The target is a DUF2489 domain-containing protein from Enterobacteriaceae.

Target sequence: MDANYIAYEALVVSREAADWAVWSALGTWFSGIITLVTAFVAFRALQTWKQQERHNEKKALKAALINYRNLLVMMPETLEPSEPDCRQPALLLQDSMNQIYLHVTLMEVTFDTSEIGRQFHALYNRHAEYMQGQAHREQIAELLIPFISEPFISGAYKSKPE

Starting nanobody, numbered sequentially along the chain: EVQLVESGGGLVQAGESLRLSCAASGSISGIFGVGWYRQPPGKQREGVAAITNDGQTSYAESVKGRFAISKANAKNTVYLQMNSLRPEDTAVYYCKVFKRGEDYWGQGTQVTVSS

The two are predicted to dock like this:
């Protein structure tokens, strides 16, 4: 066999193997890219669902606070515990505070540093004083209005650790 | 002034049940409500269930229908019945008492659910 013919055939075979290797590498890269895009889309969908769940929790708390406000505006300026006409309204107000507690308790908050937790503790303390005849309705309203108005859409960025 | 003793944790298989107890002692008058919280490994603490002094209850959506919170006023004890346990329920479970505007925490009890 002529040495030039053998070298030519080896070159041709090597080039064909390189062409197939290129196509295999492209197929592998394409499949890998599709897998990564799919994983990224799935990851983003999970994060959106978690954000929706946290939004729904904050909506439930806001609804409970609004219900408490609606009951509070019908209450007297100071509660006289011995007055029979105050008994049923006072029970309804207490039930509404219980609902606020149940929602705050189940929210994901850091209890020492959470703005929601601090607002709830302040609100509860005024409510308890009012129920004992030791506070005015408007002292509760001063705490309640900012609490209802808390920007639930972006509240995480308003609490800075210090 | 409030001392809390948690008990009932342990290792169980998926699908089994556990009952956690939180017994309160000391200055227990004026307790407004009791909550159960859990901290899964590597995650933030989350609320599980709560009960007020008048017996109203609330549950996290992930445990609704499987867990039940109850109280025994004569024993000053709150129970968390955990049924149909799953591996994702694995966490340290904490009892918290809310009294007169203050929170009192228990020490935590480990619950481990193997698959």
């Amino acid at each position: 066999m002529d040495a030039n013919y053998i070298a030519y055939e080896a070159l041709v075979v090597s080039r064909e193997a390189a062409d197939w290797a290129v196509w295999s590498a492209l197929g592998t890269w394409f499949s890998g890219i599709i897998t990564l895009v799919t994983a990224f889309v799935a990851f983003r969908a999970l994060q959106t669902w978690k954000q929706q769940e946290r939004h729904n929790e904050k909506k439930a708390l806001k609804a409970a606070l609004i219900n408490y406000r609606n009951l509070l505006v019908m209450m007297p300026e100071t509660l006289e515990p011995s007055e029979p006409d105050c008994r049923q309204p006072a029970l309804l107000l207490q039930d509404s505070m219980n609902q606020i507690y149940l929602h705050v308790t189940l929210m994901e908050v850091t209890f020492d540093t959470s703005e929601i937790g601090r607002q709830f503790h302040a609100l509860y303390n005024r409510h308890a004083e009012y129920m004992q005849g030791q506070a005015h309705r408007e002292q509760i309203a001063e705490l309640l209005i900012p609490f209802i108005s808390e920007p639930f859409i972006s509240g995480a960025y308003k609490s800075k650790p210090e | 002034e409030v001392q809390l003793v948690e008990s009932g944790g342990g290792l169980v298989q998926a699908g089994e049940s556990l009952r956690l107890s939180c017994a309160a002692s000391g200055s227990i008058s004026g307790i407004f409500g009791v909550g159960w919280y859990r901290q899964p490994p590597g995650k933030q603490r989350e609320g599980v269930a709560a009960i007020t002094n008048d017996g109203q209850t609330s549950y996290a959506e992930s445990v609704k229908g499987r867990f039940a919170i109850s109280k025994a006023n004569a024993k000053n004890t709150v129970y968390l019945q955990m049924n149909s346990l799953r591996p994702e329920d694995t966490a340290v479970y904490y009892c918290k008492v809310f009294k007169r505007g203050e929170d009192y925490w228990g020490q935590g009890t480990q619950v481990t659910v193997s698959s």

Every structure here, and every call on whether binding rises, falls or holds, is computed rather than measured.

## Mutant 1

For Y59→V + K96→H, the predicted change in binding is an increase. Binder position 59, in CDR2, only grazes target L106 with either side chain. In CDR3, K96 skims target T105 and F111, whereas H96 rests against F111. Binder S58 gains contact with target L106, and binder D103 with target D112 and H121, while framework Y37 loses its hydrogen bond to the target's T105 backbone.

A ring may suit F111 better than a charged lysine, though neither mutation is tested alone. This mutant becomes the baseline.

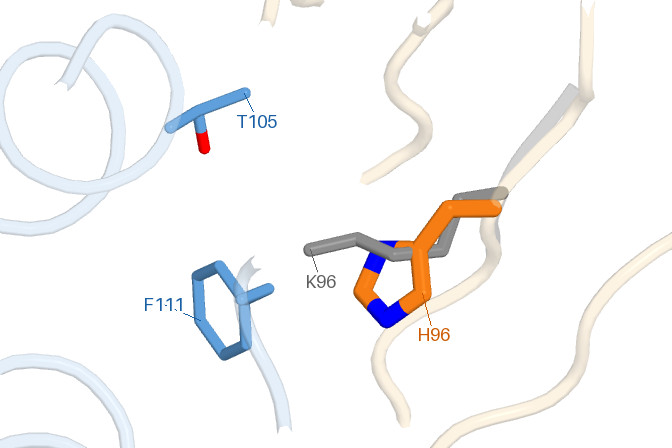
K96→H beside target T105 and F111, with the old side chain gray, the new one orange and target residues blue. Each close-up shows one of several predicted models, with close polar atoms joined by dashes; the text counts only contacts that most of the models share.

## Mutant 2

In the model, T52→F + R100→K + D103→E renders the binder far less sticky toward the target. No reliable pose emerges. In the baseline, CDR2's T52 sits against target N98, Y101 and L102, where phenylalanine may not fit. In CDR3, R100 is peripheral, while D103 hydrogen-bonds to target H121. Those swaps keep their charges, so crowding at 52 is the likelier cause, though unproven. The baseline stays.

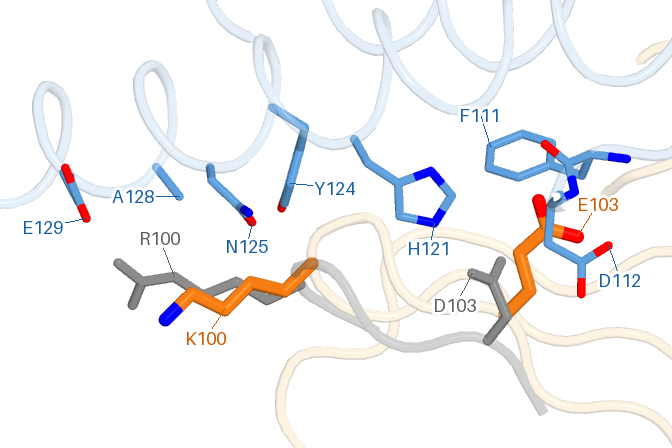
D103→E and R100→K, overlaid on the baseline pose, near target D112, H121, Y124 and N125.

## Mutant 3

Here's what F32→N does to this binder: it lowers predicted affinity. The CDR1 phenylalanine lies against target M97, N98, Y101 and Y124; asparagine offers only a hydrogen bond to Y124. Binder V34 and T52 also lose their hold on target Y101, and binder D54 its bond to target N98. The ring appears both to cover this patch and to steady its neighbors. F32 is kept.

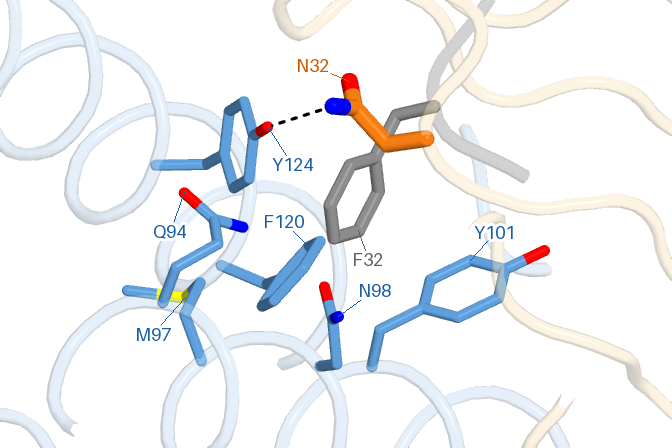
F32→N among target M97, N98, Y101 and Y124.

## Mutant 4

Computed for V34→P: much weaker binding. V34, in CDR1, hydrogen-bonds through its backbone to target Y101, while proline makes no lasting contact. Binder T52 and F98 lose their packing on Y101 too, and small gains at target F111 and N125 do not compensate. Proline lacks an amide hydrogen and constrains the backbone, either of which could disrupt this site. V34 stays.

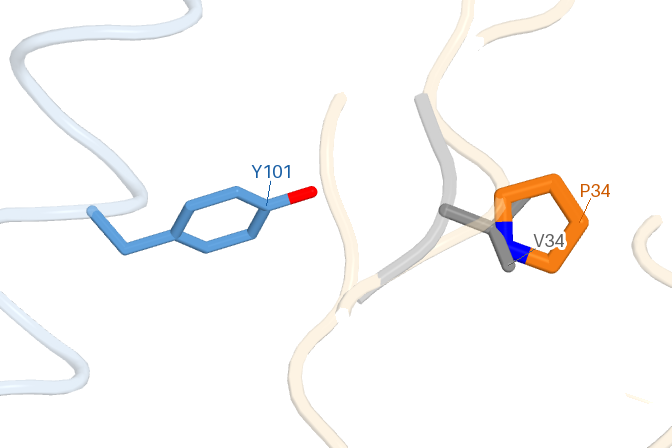
V34→P next to target Y101.

## Mutant 5

Relative to the baseline, A50→Y + S58→F is expected to make a far looser binder. The complex cannot be modelled with confidence. These small CDR2 residues originally lie close against the target, A50 on T105 and S58 on L102 and L106. Two added rings may overfill the space, but either could be responsible. Both are dropped.

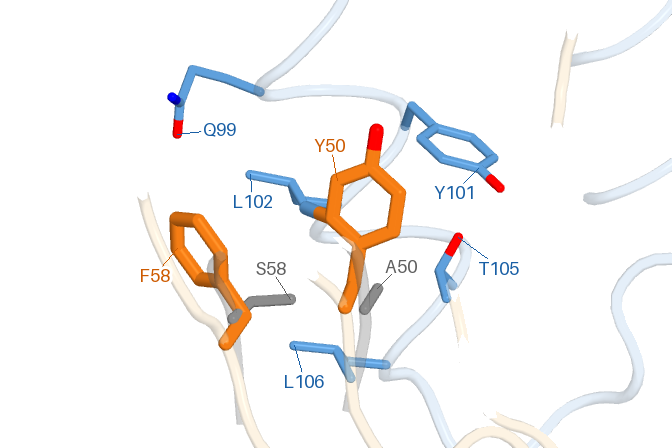
S58→F and A50→Y by target Y101, L102, T105 and L106.

## Mutant 6

For T52→F + Q56→E + T57→K, the predicted change in binding is a large decrease. There is no trustworthy pose. Within CDR2, phenylalanine again replaces the snug T52, and T57 had only brushed target L102. Q56 had hydrogen-bonded to target D95 and Q99, so glutamate there could bring a repelling charge toward D95. Crowding and repulsion are both plausible. The baseline holds.

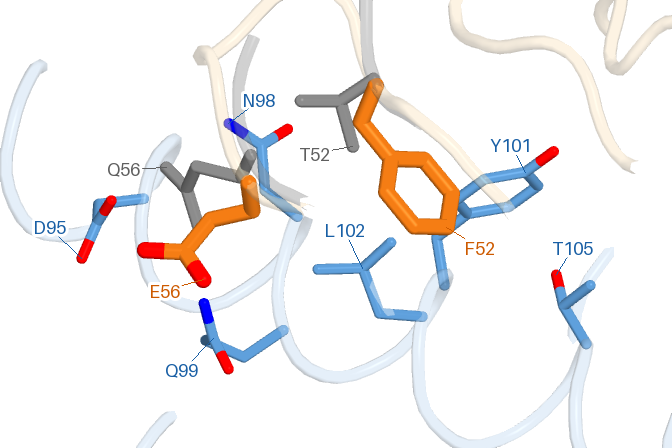
T52→F and Q56→E, superposed on the baseline pose, with target D95, N98, Q99, Y101 and L102.

## Mutant 7

As modelled, F32→W + R100→W + D103→T renders the binder less sticky. W32 keeps the phenylalanine's contacts, reaches target F120 and hydrogen-bonds to target Y124. W100 settles on target A128 and Q132, which arginine only skimmed. T103 leans on target F111 but gives up the aspartate's contacts with D112 and H121, and the binder's framework W105 loses its bond to D112.

Those losses may outweigh the added aromatic surface, though the effects cannot be separated. None of the mutations is kept.

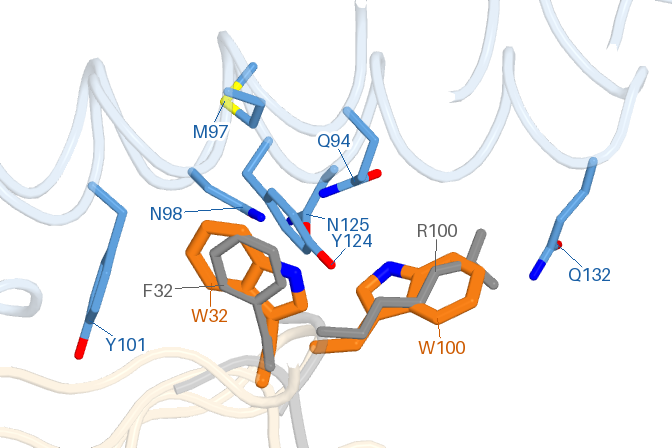
F32→W and R100→W with target M97, N98, Y101, Y124 and Q132.

## Mutant 8

Here's what F98→N does: it reduces computed affinity. This CDR3 phenylalanine nests among target Y101, F111, F120, H121 and Y124. Asparagine retains only a hydrogen bond to H121. A small polar group probably leaves this aromatic pocket underfilled, so F98 remains.

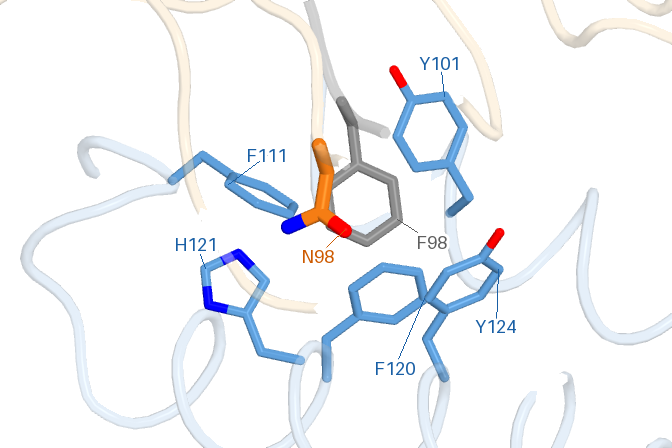
F98→N amid target Y101, F111, F120, H121 and Y124.

## Mutant 9

Computed for G33→Q + F98→Q + E102→D: far weaker binding. The model finds no dependable arrangement. In the baseline, CDR1's G33 lightly touches target Y101, and CDR3's E102 lightly touches target H121. Losing the F98 ring is costly by itself, and a side chain at 33 may add strain near Y101. The baseline is unchanged.

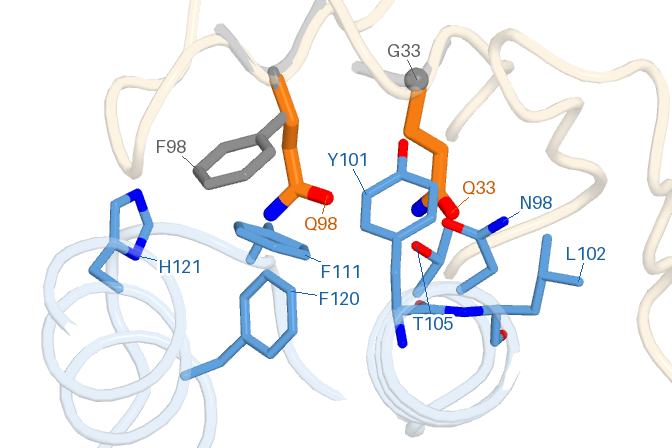
F98→Q and G33→Q, placed on the baseline pose, near target Y101, F111, F120 and H121.

## Mutant 10

T52→W is predicted to make a much looser binder than the baseline. This mutation alone is enough to leave no credible pose. Threonine fits against target N98, Y101 and L102, apparently with no room for an indole. That supports crowding as an explanation for the earlier T52→F mutants. T52 is retained.

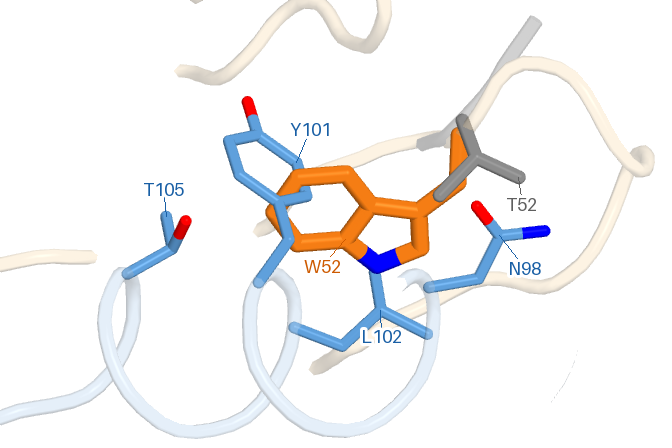
T52→W, overlaid on the baseline pose, against target N98, Y101, L102 and T105.

## Mutant 11

For F32→G + R100→T + E102→R, the predicted change in binding is a steep decrease. Glycine leaves only a faint touch on target Y101 where the ring covered a broad patch. In CDR3, T100 remains marginal, and R102 makes no steady contact. Binder D103 gains packing on target F111. Removal of F32 is the likeliest cause, in line with F32→N, although the other mutations may contribute. All are discarded.

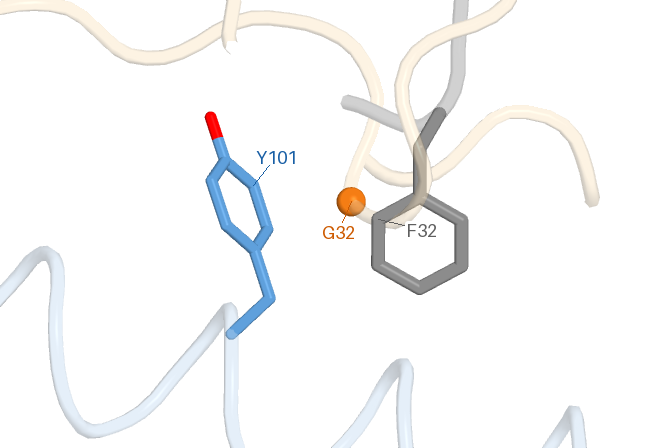
F32→G near target Y101, with the baseline binder laid onto the mutant's pose.

## Mutant 12

In the prediction, G33→W renders the binder less sticky. The binder also docks differently: where glycine grazed target Y101, tryptophan lies on target V73 and A141. The original pose probably cannot accommodate so large a side chain here, and the new contacts belong to a less favored arrangement. G33 stays.

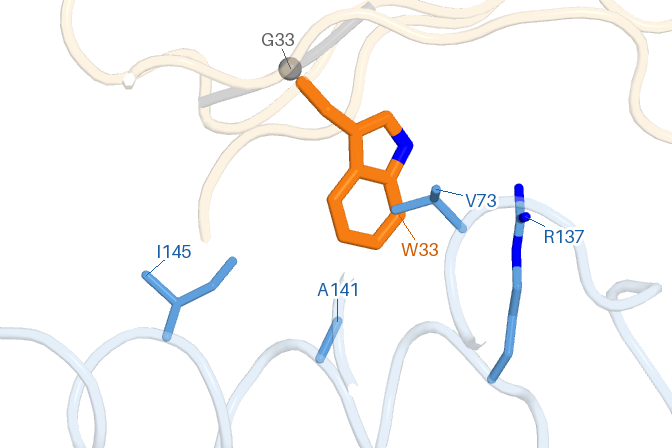
G33→W with target V73, R137, A141 and I145, the baseline binder superposed on the mutant's pose.

## Mutant 13

Here's what F32→P + T52→R does: it sharply lowers predicted affinity. No convincing complex forms in the model. Both original residues press on target N98 and Y101. Proline removes the CDR1 ring, and arginine puts a long, charged chain into the tight CDR2 site, so either might disturb that shared patch. The baseline stands.

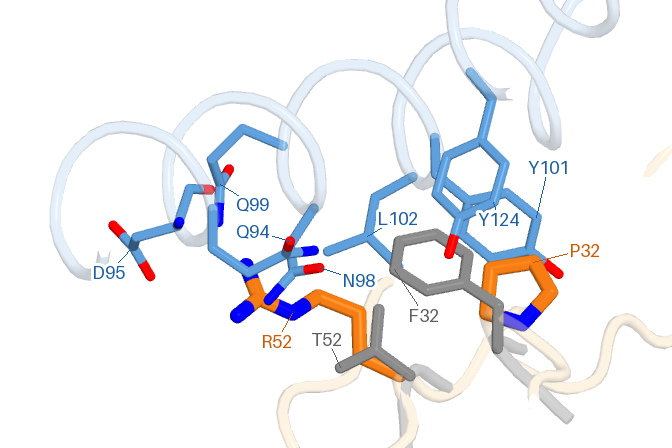
F32→P and T52→R, laid onto the baseline pose, around target N98, Y101, L102 and Y124.

## Mutant 14

Computed for F32→R + T52→F: much weaker binding. Again the pose is unresolved. Arginine is probably a poor substitute for the ring on target M97, Y101 and Y124, and phenylalanine repeats the added bulk at binder position 52. Their shares of the loss are unknown, and neither is kept.

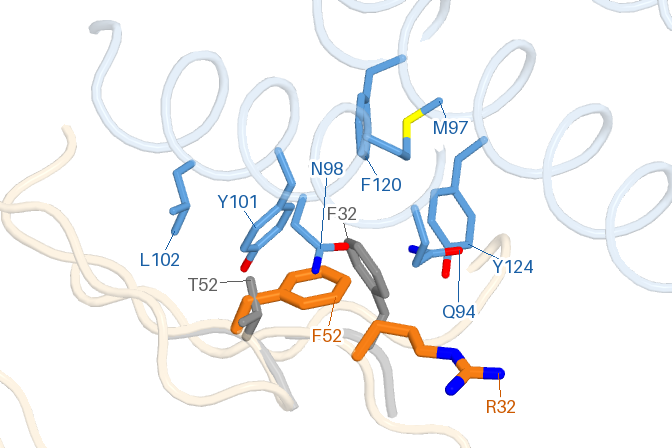
F32→R and T52→F with target M97, N98, Y101, L102 and Y124.

## Mutant 15

Relative to the baseline, D54→S is expected to make a tighter binder. The CDR2 aspartate hydrogen-bonds to target N98 but sits near the like charge of target D95. Serine keeps the bond without the charge, so relief of repulsion is the likely benefit. Binder Q56 also shifts a hydrogen bond from target Q99 to N98. This mutant is the new baseline.

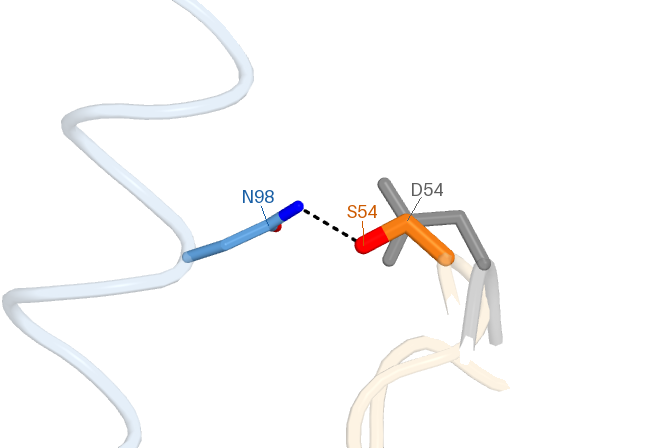
D54→S beside target N98.

## Mutant 16

For F98→L + D103→V, the predicted change in binding is a decrease. Leucine still meets target Y101 and F120, but loses the ring's packing on F111, H121 and Y124. Valine cannot reproduce the aspartate's hydrogen bond to H121. New bonds from binder R100 to target Q132 and from the binder's G101 backbone to target N125 do not make up the difference. Hydrophobicity alone seems insufficient here, though the two CDR3 mutations are confounded. The baseline stays.

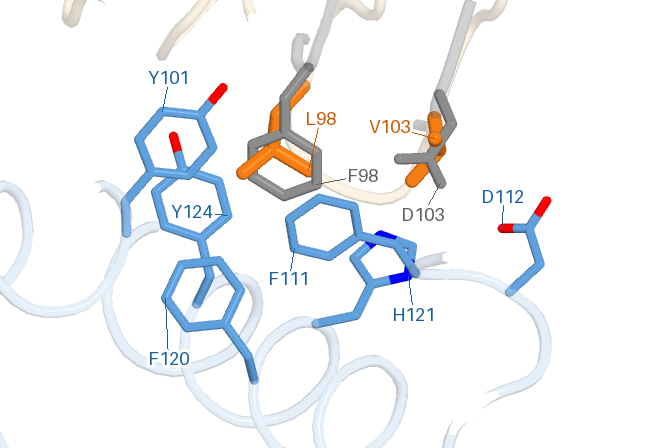
F98→L and D103→V among target Y101, F111, D112, F120, H121 and Y124.

## Mutant 17

In the model, G33→E + S58→E + G101→I renders the binder far less sticky. No pose is reliable. The baseline glycines lie near the target, G33 by Y101 and CDR3's G101 by H121, Y124 and N125, and side chains could crowd or reshape these loops. Glutamate at 58 would also put a charge against target L102 and L106. Any of these could explain the loss, and none is carried forward.

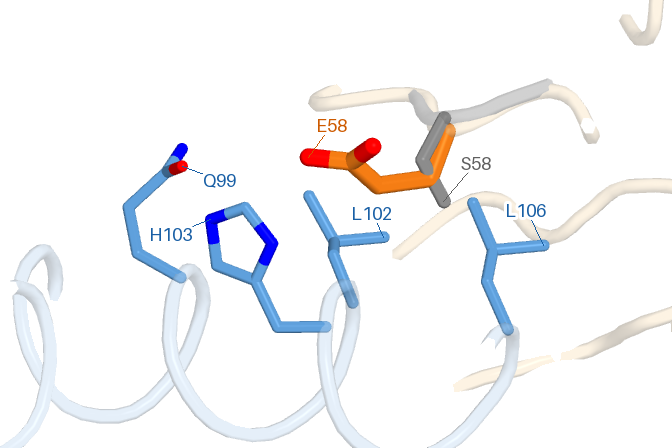
S58→E, overlaid on the baseline pose, near target Q99, L102, H103 and L106.

## Mutant 18

Here's what I51→W + S54→N + S58→L does: it raises predicted affinity. All three lie in CDR2. Position 51 only brushes target Y101 and L102, before and after. N54 keeps the bond to target N98, packs against it and adds a bond to D95. L58 extends the serine's contacts on target L102 and L106 to H103. Binder A50 now meets L102, binder N53 bonds to N98, and binder Q56 switches back to Q99.

A neutral amide plausibly suits D95, and leucine the leucine patch, but no mutation can be credited alone. This mutant becomes the baseline.

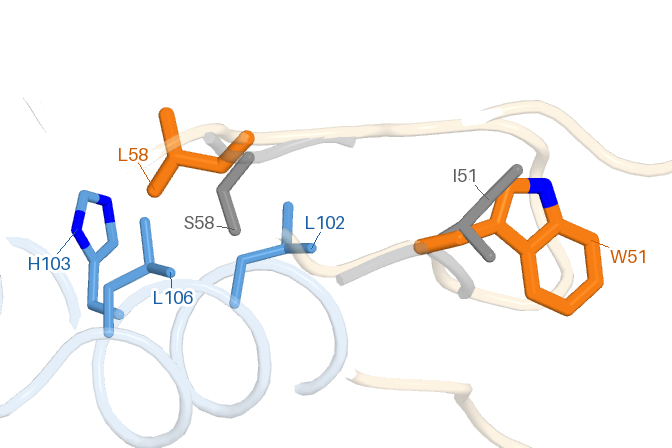
S58→L and I51→W with target L102, H103 and L106.

## What the predictions favor

The best design is mutant 18, which differs from the start by I51→W + D54→N + S58→L + Y59→V + K96→H. Its modelled interface is confident, and its predicted binding is far better than the start's.

Final sequence: EVQLVESGGGLVQAGESLRLSCAASGSISGIFGVGWYRQPPGKQREGVAAWTNNGQTLVAESVKGRFAISKANAKNTVYLQMNSLRPEDTAVYYCHVFKRGEDYWGQGTQVTVSS

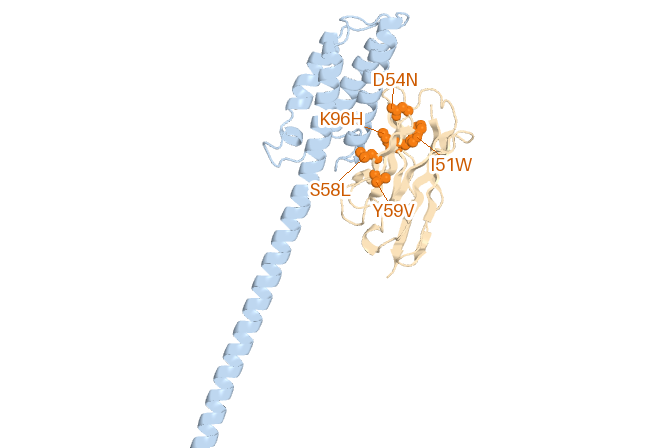
The whole final complex, with the target pale blue, the binder pale orange and side chains that differ from the start as orange spheres.

The predictions favor a binder built around target Y101 and its helical neighbors. Aromatic rings carry the core: binder F32 on target M97, N98, Y101 and Y124, and binder F98 in the pocket formed by Y101, F111, F120, H121 and Y124. Close by, the compact G33, V34 and T52 should stay, preserving the close fit and backbone hydrogen bonds to Y101. Binder A50 is probably best left small too.

Toward target D95, N98 and Q99, the models prefer neutral hydrogen-bonding side chains, such as serine or asparagine at binder 54 and glutamine at 56. Leucine at binder 58 and histidine at 96 suit the hydrophobic surfaces at target L102/L106 and F111, although each arrives with other mutations, as do the barely engaged W51 and V59. Binder D103 seems worth keeping for its bond to target H121, despite the nearby charge of D112, but it is never changed alone.

The predictions disfavor bulk at binder 33 or 52, proline at 34, loss of the ring at 32 or 98, and negative charge facing target D95.